# A minibinder against a Cupriavidus plasmid stabilization protein

The binder covers a largely hydrophobic surface of this Cupriavidus plasmid stabilization protein, where helices and loops present leucines, isoleucines and a phenylalanine, bordered by polar and charged residues. The 65-residue binder meets it mainly with helix 2, helped by helix 1.

Target sequence: MASNLLKAKLLDSGRSELKRVRRYVVDAFGIAVWEDSYAQIQASITRIREFPECGHIVDELSGLTANRFREVPCGKNRIIYEFRDDTIYIHLIIDQRRDLTSLLQKIILQA

Starting binder: SKVKESARKAENEYQYSVKKTEEALGADTSAGKATISELKKGYLLILLYLRAQEFKESGKESEIN

Structure prediction before any mutation:
Amino acid sequence: MASNLLKAKLLDSGRSELKRVRRYVVDAFGIAVWEDSYAQIQASITRIREFPECGHIVDELSGLTANRFREVPCGKNRIIYEFRDDTIYIHLIIDQRRDLTSLLQKIILQA
Amino acid sequence: SKVKESARKAENEYQYSVKKTEEALGADTSAGKATISELKKGYLLILLYLRAQEFKESGKESEIN
């Protein structure tokens, strides 16, 4: 029996960064490794849709009071999302070591 | 765009505040590092909100290919 899952939207930035992850994994390790990585990402998104508060505060924002940006680890990546208006917005799927501030500057200022 | 203008203003204010903090407290001191860390968190939060504002009106669906 399917549970009631919240709606999730993969934003343009998330889609773009996911394509980067795919290109890297396929080029370095092959399509089979990518298919497994992709399945893990899909499973993580489903878990967020079931439990929207399962992620922790984005690491770079630790210590700030109340904000709606959370992350979950997924292999060597993290999924950065927000929950608002009963909807999950997937902002980024990026390597956990990626400099988030620099990336957002590029996305906003160079779009 | 208004989002880009707001992001540029936020960056300028952040850089200015970091510079003033380094001049006042020192970049390598505990107090200087803590203050700059808090400034960076505030700046990052602003960038995330500006990005979220841009997507609020798009209505794009979840899709993983």

All structures and binding effects here are computed rather than measured, and may be mistaken. Each variant makes swaps in the binder and is compared with the baseline, the best design so far.

## Helix 2 and the hydrophobic patch

Q: What happens on swapping leucine 48 to tyrosine and tyrosine 49 to serine?

A: The modelled interface deteriorates sharply, and no reliable pose emerges. In the baseline, Leu48 rests on target Phe69 and Leu104, and Tyr49 on target Arg68 and Phe69. Crowding at 48 or lost packing at 49 could be responsible.

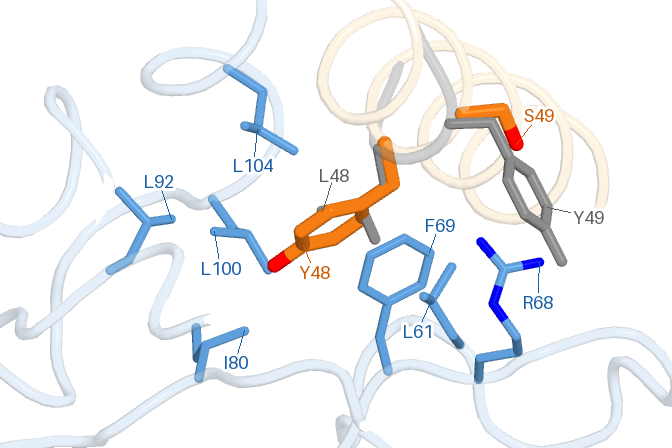
Leucine 48 to tyrosine and tyrosine 49 to serine, with old side chains gray, new ones orange, and target residues including Arg68, Phe69 and Leu104 blue. Throughout, dashed lines are the polar contacts of just the one model drawn; the text goes by what most predictions agree on, which may be fewer bonds.

Q: What about tyrosine 49 to leucine with glycine 59 to glutamine?

A: The pair is computed to be neutral. Leu49 keeps target Phe69 but loses Arg68, while the binder's Gln59 only grazes target Lys9. Position 49 apparently does not need a ring.

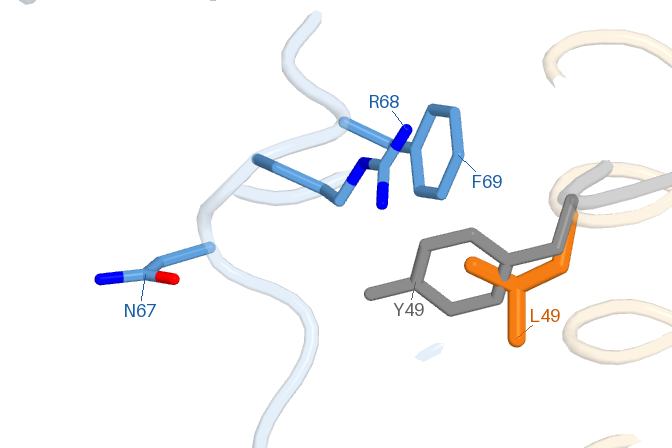
Tyrosine 49 to leucine beside target Asn67, Arg68 and Phe69.

Q: How do leucine 47 to phenylalanine and leucine 48 to arginine fare?

A: They are computed to be strongly unfavorable, and the binder cannot be placed with confidence. The two leucines normally cover target Phe69, Leu104 and Ile108. Burying a charge there is probably costly, though the larger ring may also interfere.

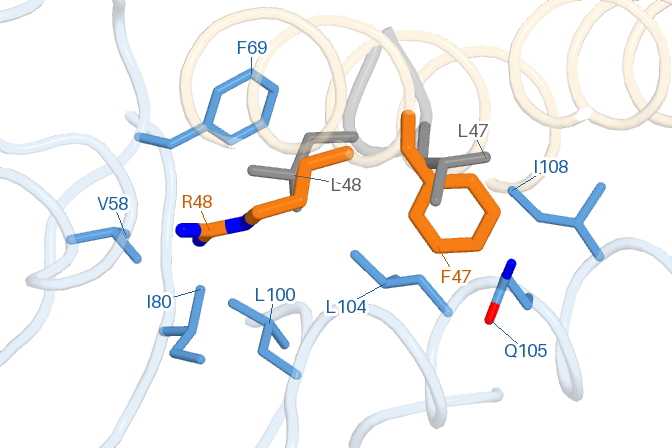
Leucine 47 to phenylalanine and leucine 48 to arginine, overlaid on the baseline pose near target Phe69, Leu104 and Ile108.

Q: What does arginine 51 to leucine do alone?

A: The modelled interface improves, and this variant becomes the baseline. Arg51 lies against target Ile107, whereas Leu51 meets target Ser13 and His91, a site that seems to suit a compact, uncharged side chain. The binder's tail also engages: its Glu61 forms a salt bridge with target Lys9, and its Ser62 hydrogen-bonds to target Arg15 and the Leu10 backbone.

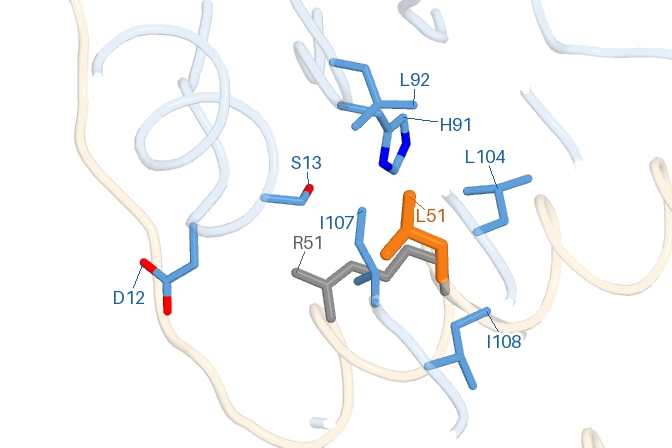
Arginine 51 to leucine among target Ser13, His91 and Ile107.

Q: What follows from leucine 48 to isoleucine and alanine 52 to histidine?

A: The modelled interface deteriorates greatly. Ile48 retains leucine's partners, while position 52 trades target Phe69 for hydrogen bonds to target Glu82, Arg84 and His91. The added bonds do not explain the result; fitting and desolvating histidine may cost more than they return.

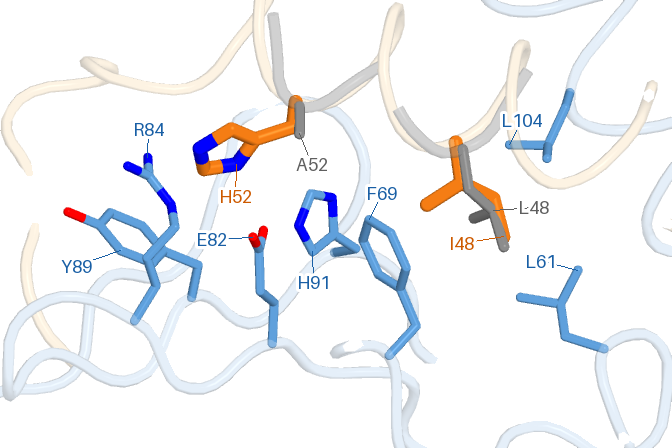
Leucine 48 to isoleucine and alanine 52 to histidine near target Phe69, Glu82, Arg84 and His91.

## Toward the end of helix 2

Q: What comes of glutamate 54 to methionine with phenylalanine 55 to asparagine?

A: The pair is computed to be favorable, and both swaps join the baseline. Glu54 has no stable partner, but Met54 reaches target Ile107 and Ala111. Asn55 keeps phenylalanine's contact with target Leu11 and adds hydrogen bonds to target Ser13 and His91. Each plausibly matches its surroundings, one nonpolar and one polar, so neither takes sole credit.

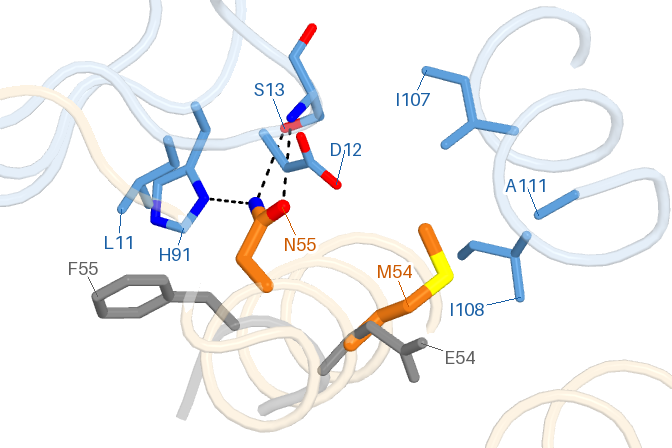
Glutamate 54 to methionine and phenylalanine 55 to asparagine with target Ser13, His91, Ile107 and Ala111.

Q: And leucine 47 to asparagine with asparagine 55 to leucine?

A: This variant is computed to be very unfavorable. Asn47 puts an amide where leucine met target Leu104 and Ile108. Leu55 still touches target Leu11 but loses asparagine's hydrogen bonds. Polarity appears mismatched at both sites.

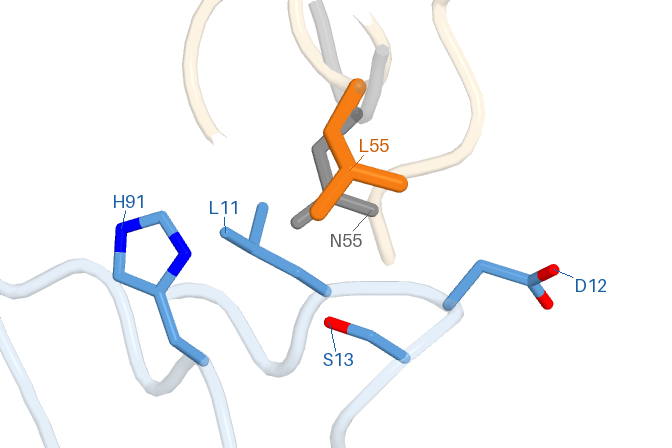
Asparagine 55 to leucine beside target Leu11, Ser13 and His91.

## The flanks of the patch

Q: What is the effect of leucine 44 to asparagine and alanine 52 to serine?

A: The modelled interface holds about level. Asn44 gives up target Leu61 and Leu100 but hydrogen-bonds to target Thr101. Ser52, replacing a loosely engaged alanine, touches target Phe69 and bonds to Glu82. New polar contacts may offset the lost packing.

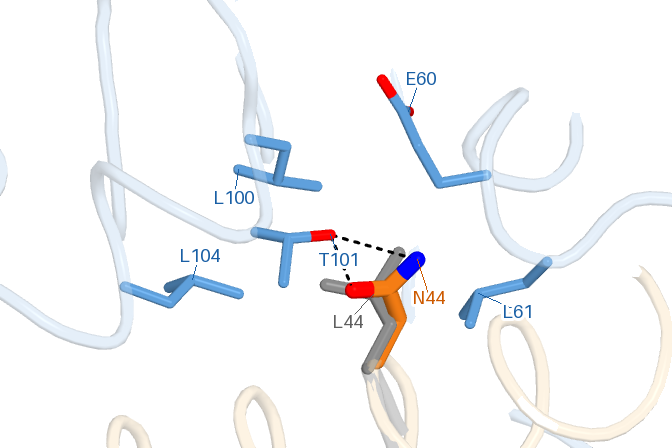
Leucine 44 to asparagine among target Glu60, Leu61, Leu100 and Thr101.

Q: Does reversing a charge, lysine 41 to glutamate, matter?

A: The swap is computed to make little difference. Its hydrogen bond moves from the backbone of target Ser62 to that of Gly63, and Glu41 also touches target Leu61. This loop seems to accept either charge.

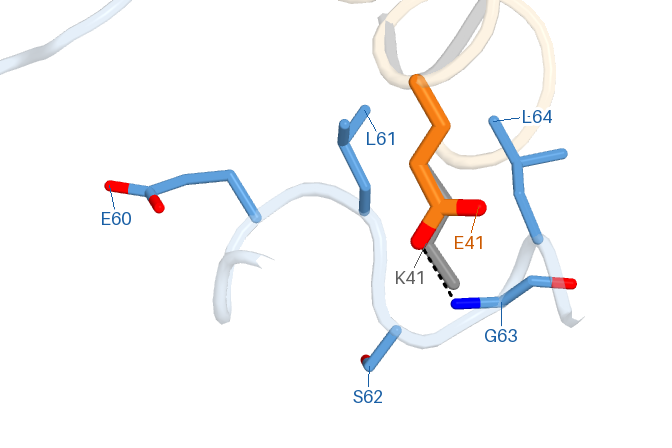
Lysine 41 to glutamate along target Leu61, Ser62 and Gly63.

Q: How do alanine 52 to tyrosine and lysine 60 to tyrosine compare with the baseline?

A: The modelled interface deteriorates. Both original residues make only light contact; Tyr52 now lies against target Arg84, Tyr89 and His91, and Tyr60 against target Asp12. However, binder Tyr49 loses target Arg68 and Phe69, and binder Asn55 loses its bond to His91. Bulk at 52 may displace these neighbours.

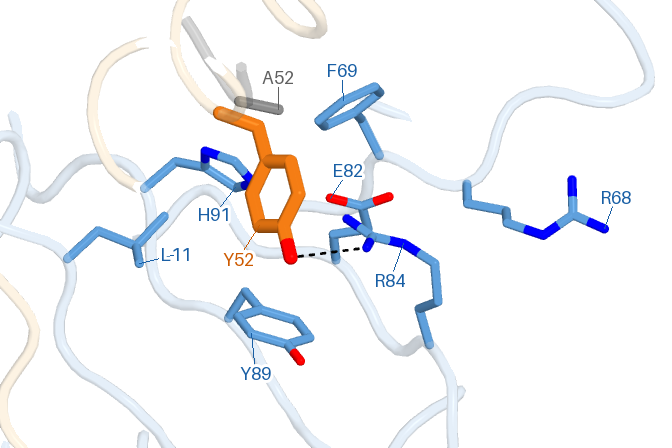
Alanine 52 to tyrosine near target Arg84, Tyr89 and His91.

Q: What about arginine 8 to leucine with lysine 60 to arginine?

A: Together they are computed to be neutral. Leu8 firms up a faint contact with target Leu109. Arg60 meets target Asp12 but also nears the positive target Arg15, so attraction and repulsion may cancel.

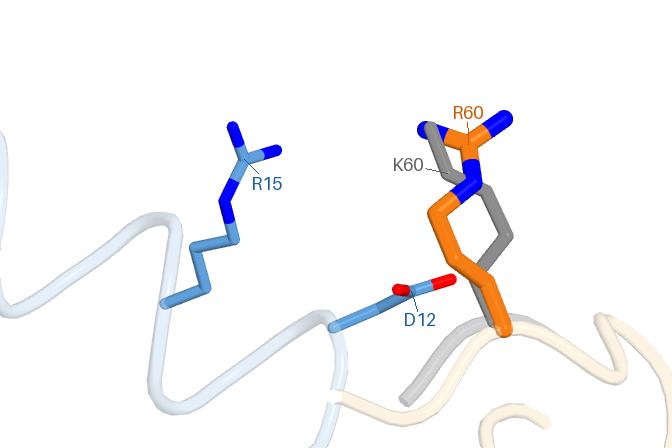
Lysine 60 to arginine beside target Asp12 and Arg15.

Q: What happens with leucine 44 to tyrosine and leucine 51 to phenylalanine?

A: The modelled interface deteriorates severely. Tyr44 exchanges target Leu61 and Leu100 for a hydrogen bond to Thr101, and Phe51 adds target Ile107 and Ile108. Meanwhile binder Ala7, Leu45 and Asn55 lose their respective contacts with target Leu109, Phe69 and the Ser13 backbone. One or both rings may wedge the binder out of position.

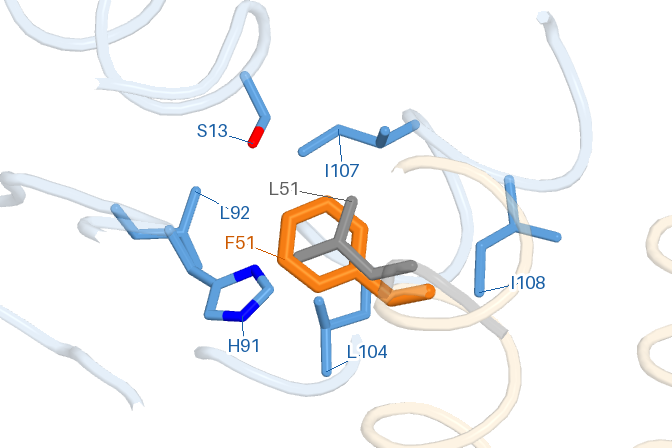
Leucine 51 to phenylalanine among target Ser13, His91, Leu104 and Ile108.

## Across both helices

Q: How does the design respond to lysine 4 to tyrosine and lysine 60 to threonine?

A: The modelled interface neither improves nor deteriorates appreciably. Tyr4 touches target Leu109 as lysine does, and Thr60 settles against target Asp12, previously a weak contact. Both positions appear permissive.

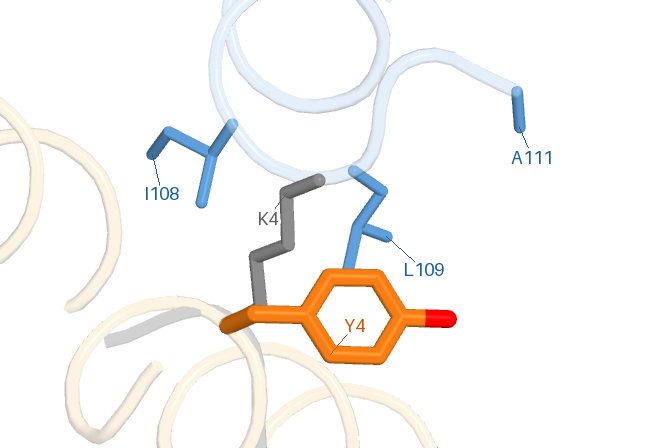
Lysine 4 to tyrosine near target Ile108, Leu109 and Ala111.

Q: What if lysine 41 to glutamate comes with methionine 54 to serine?

A: The combination is computed to be unfavorable. Glu41 again bonds to the target Gly63 backbone, while Ser54 loses methionine's hold on target Ile107 and Ala111. Since the swap at 41 is neutral alone, lost nonpolar packing at 54 is the likely cause.

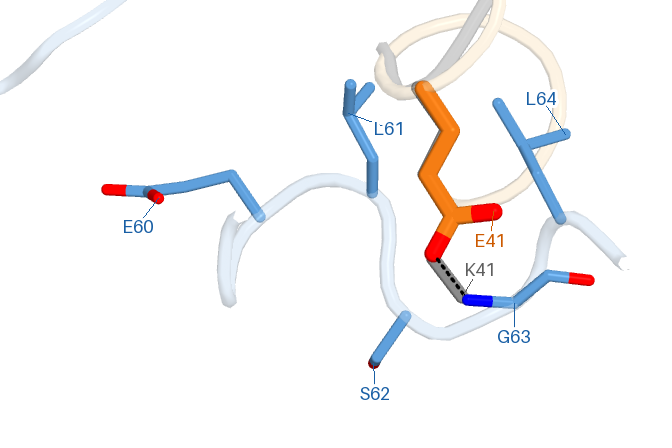
Lysine 41 to glutamate beside target Ser62, Gly63 and Leu64.

Q: What do lysine 4 to phenylalanine and leucine 48 to isoleucine do?

A: They are computed to be about neutral. Phe4 stays on target Leu109, and Ile48 keeps target Phe69 and Leu104 while adding Leu61. Isoleucine thus seems tolerated, which points to binder His52 as the liability in the earlier pairing, although the baseline has since changed.

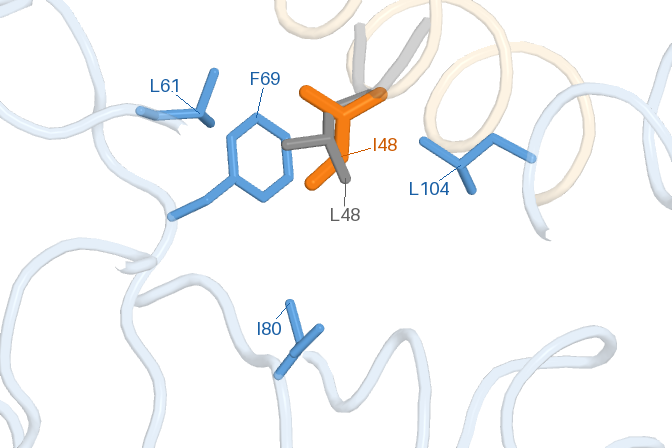
Leucine 48 to isoleucine among target Leu61, Phe69 and Leu104.

Q: And leucine 48 to arginine with leucine 51 to tyrosine?

A: These swaps are computed to be highly unfavorable, leaving no dependable pose. The baseline leucines share target Leu104 and between them reach target Phe69 and Leu92. Charge and bulk probably suit this patch poorly, but their effects cannot be separated.

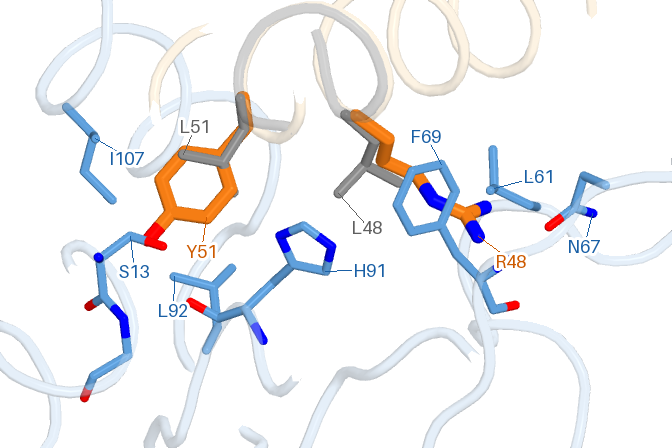
Leucine 48 to arginine and leucine 51 to tyrosine, overlaid on the baseline pose near target Phe69, His91 and Leu92.

Q: What results from glutamate 11 to lysine and tyrosine 49 to glutamate?

A: The modelled interface improves, and both swaps are kept. Lys11 rests on target Gln105, which glutamate only brushes. Glu49 preserves tyrosine's packing against target Arg68 and Phe69 and adds a salt bridge to that arginine. Charge pairing is a plausible explanation, though Lys11 may contribute.

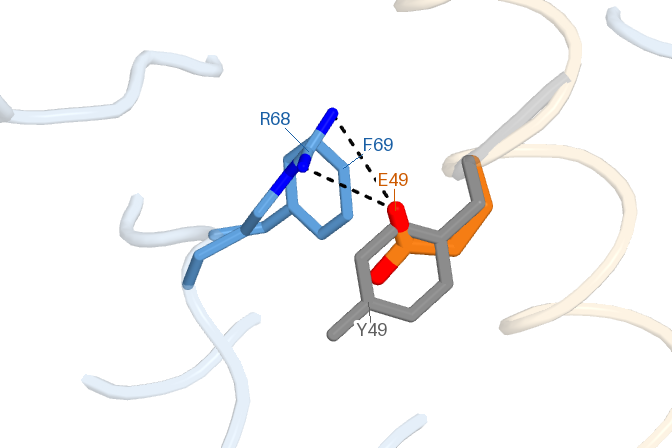
Tyrosine 49 to glutamate beside target Arg68 and Phe69.

## The whole interface

This last variant is the best overall and is computed to be far more favorable than the start. It carries Lys11, Glu49, Leu51, Met54 and Asn55.

Final binder: SKVKESARKAKNEYQYSVKKTEEALGADTSAGKATISELKKGYLLILLELLAQMNKESGKESEIN

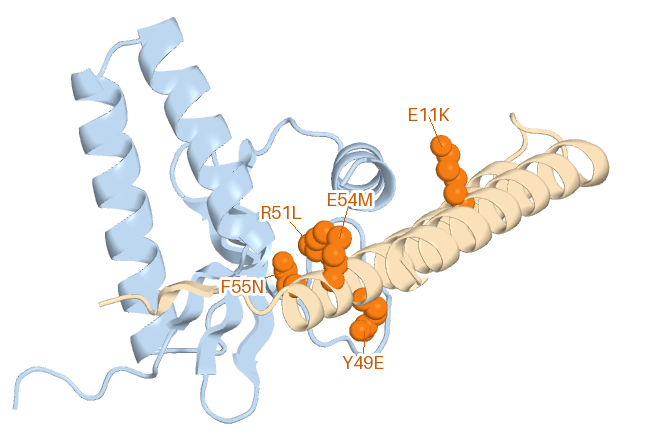
The final complex, with the target pale blue, the binder pale orange, and side chains that differ from the start as orange spheres.

The predictions favor an aliphatic face on helix 2: binder Leu45, Leu47, Leu48, Leu51 and Met54 covering target Phe69, Leu92, Leu104, Ile107 and Ile108. Beside it they favor matched polar groups, with Glu49 at target Arg68 and Asn55 at target Ser13 and His91, while the binder's tail pairs with the target backbone at Ala8, Leu10 and Asp12. Binder positions 4, 8, 41 and 60 appear to allow more freedom.

The predictions also favor keeping binder position 52 small, as alanine or serine. With the caution that these swaps come in pairs, they argue against arginine or tyrosine at 48, aromatic rings at 44, 47 or 51, asparagine at 47, a short polar residue at 54, and giving up the hydrogen bonds at 55.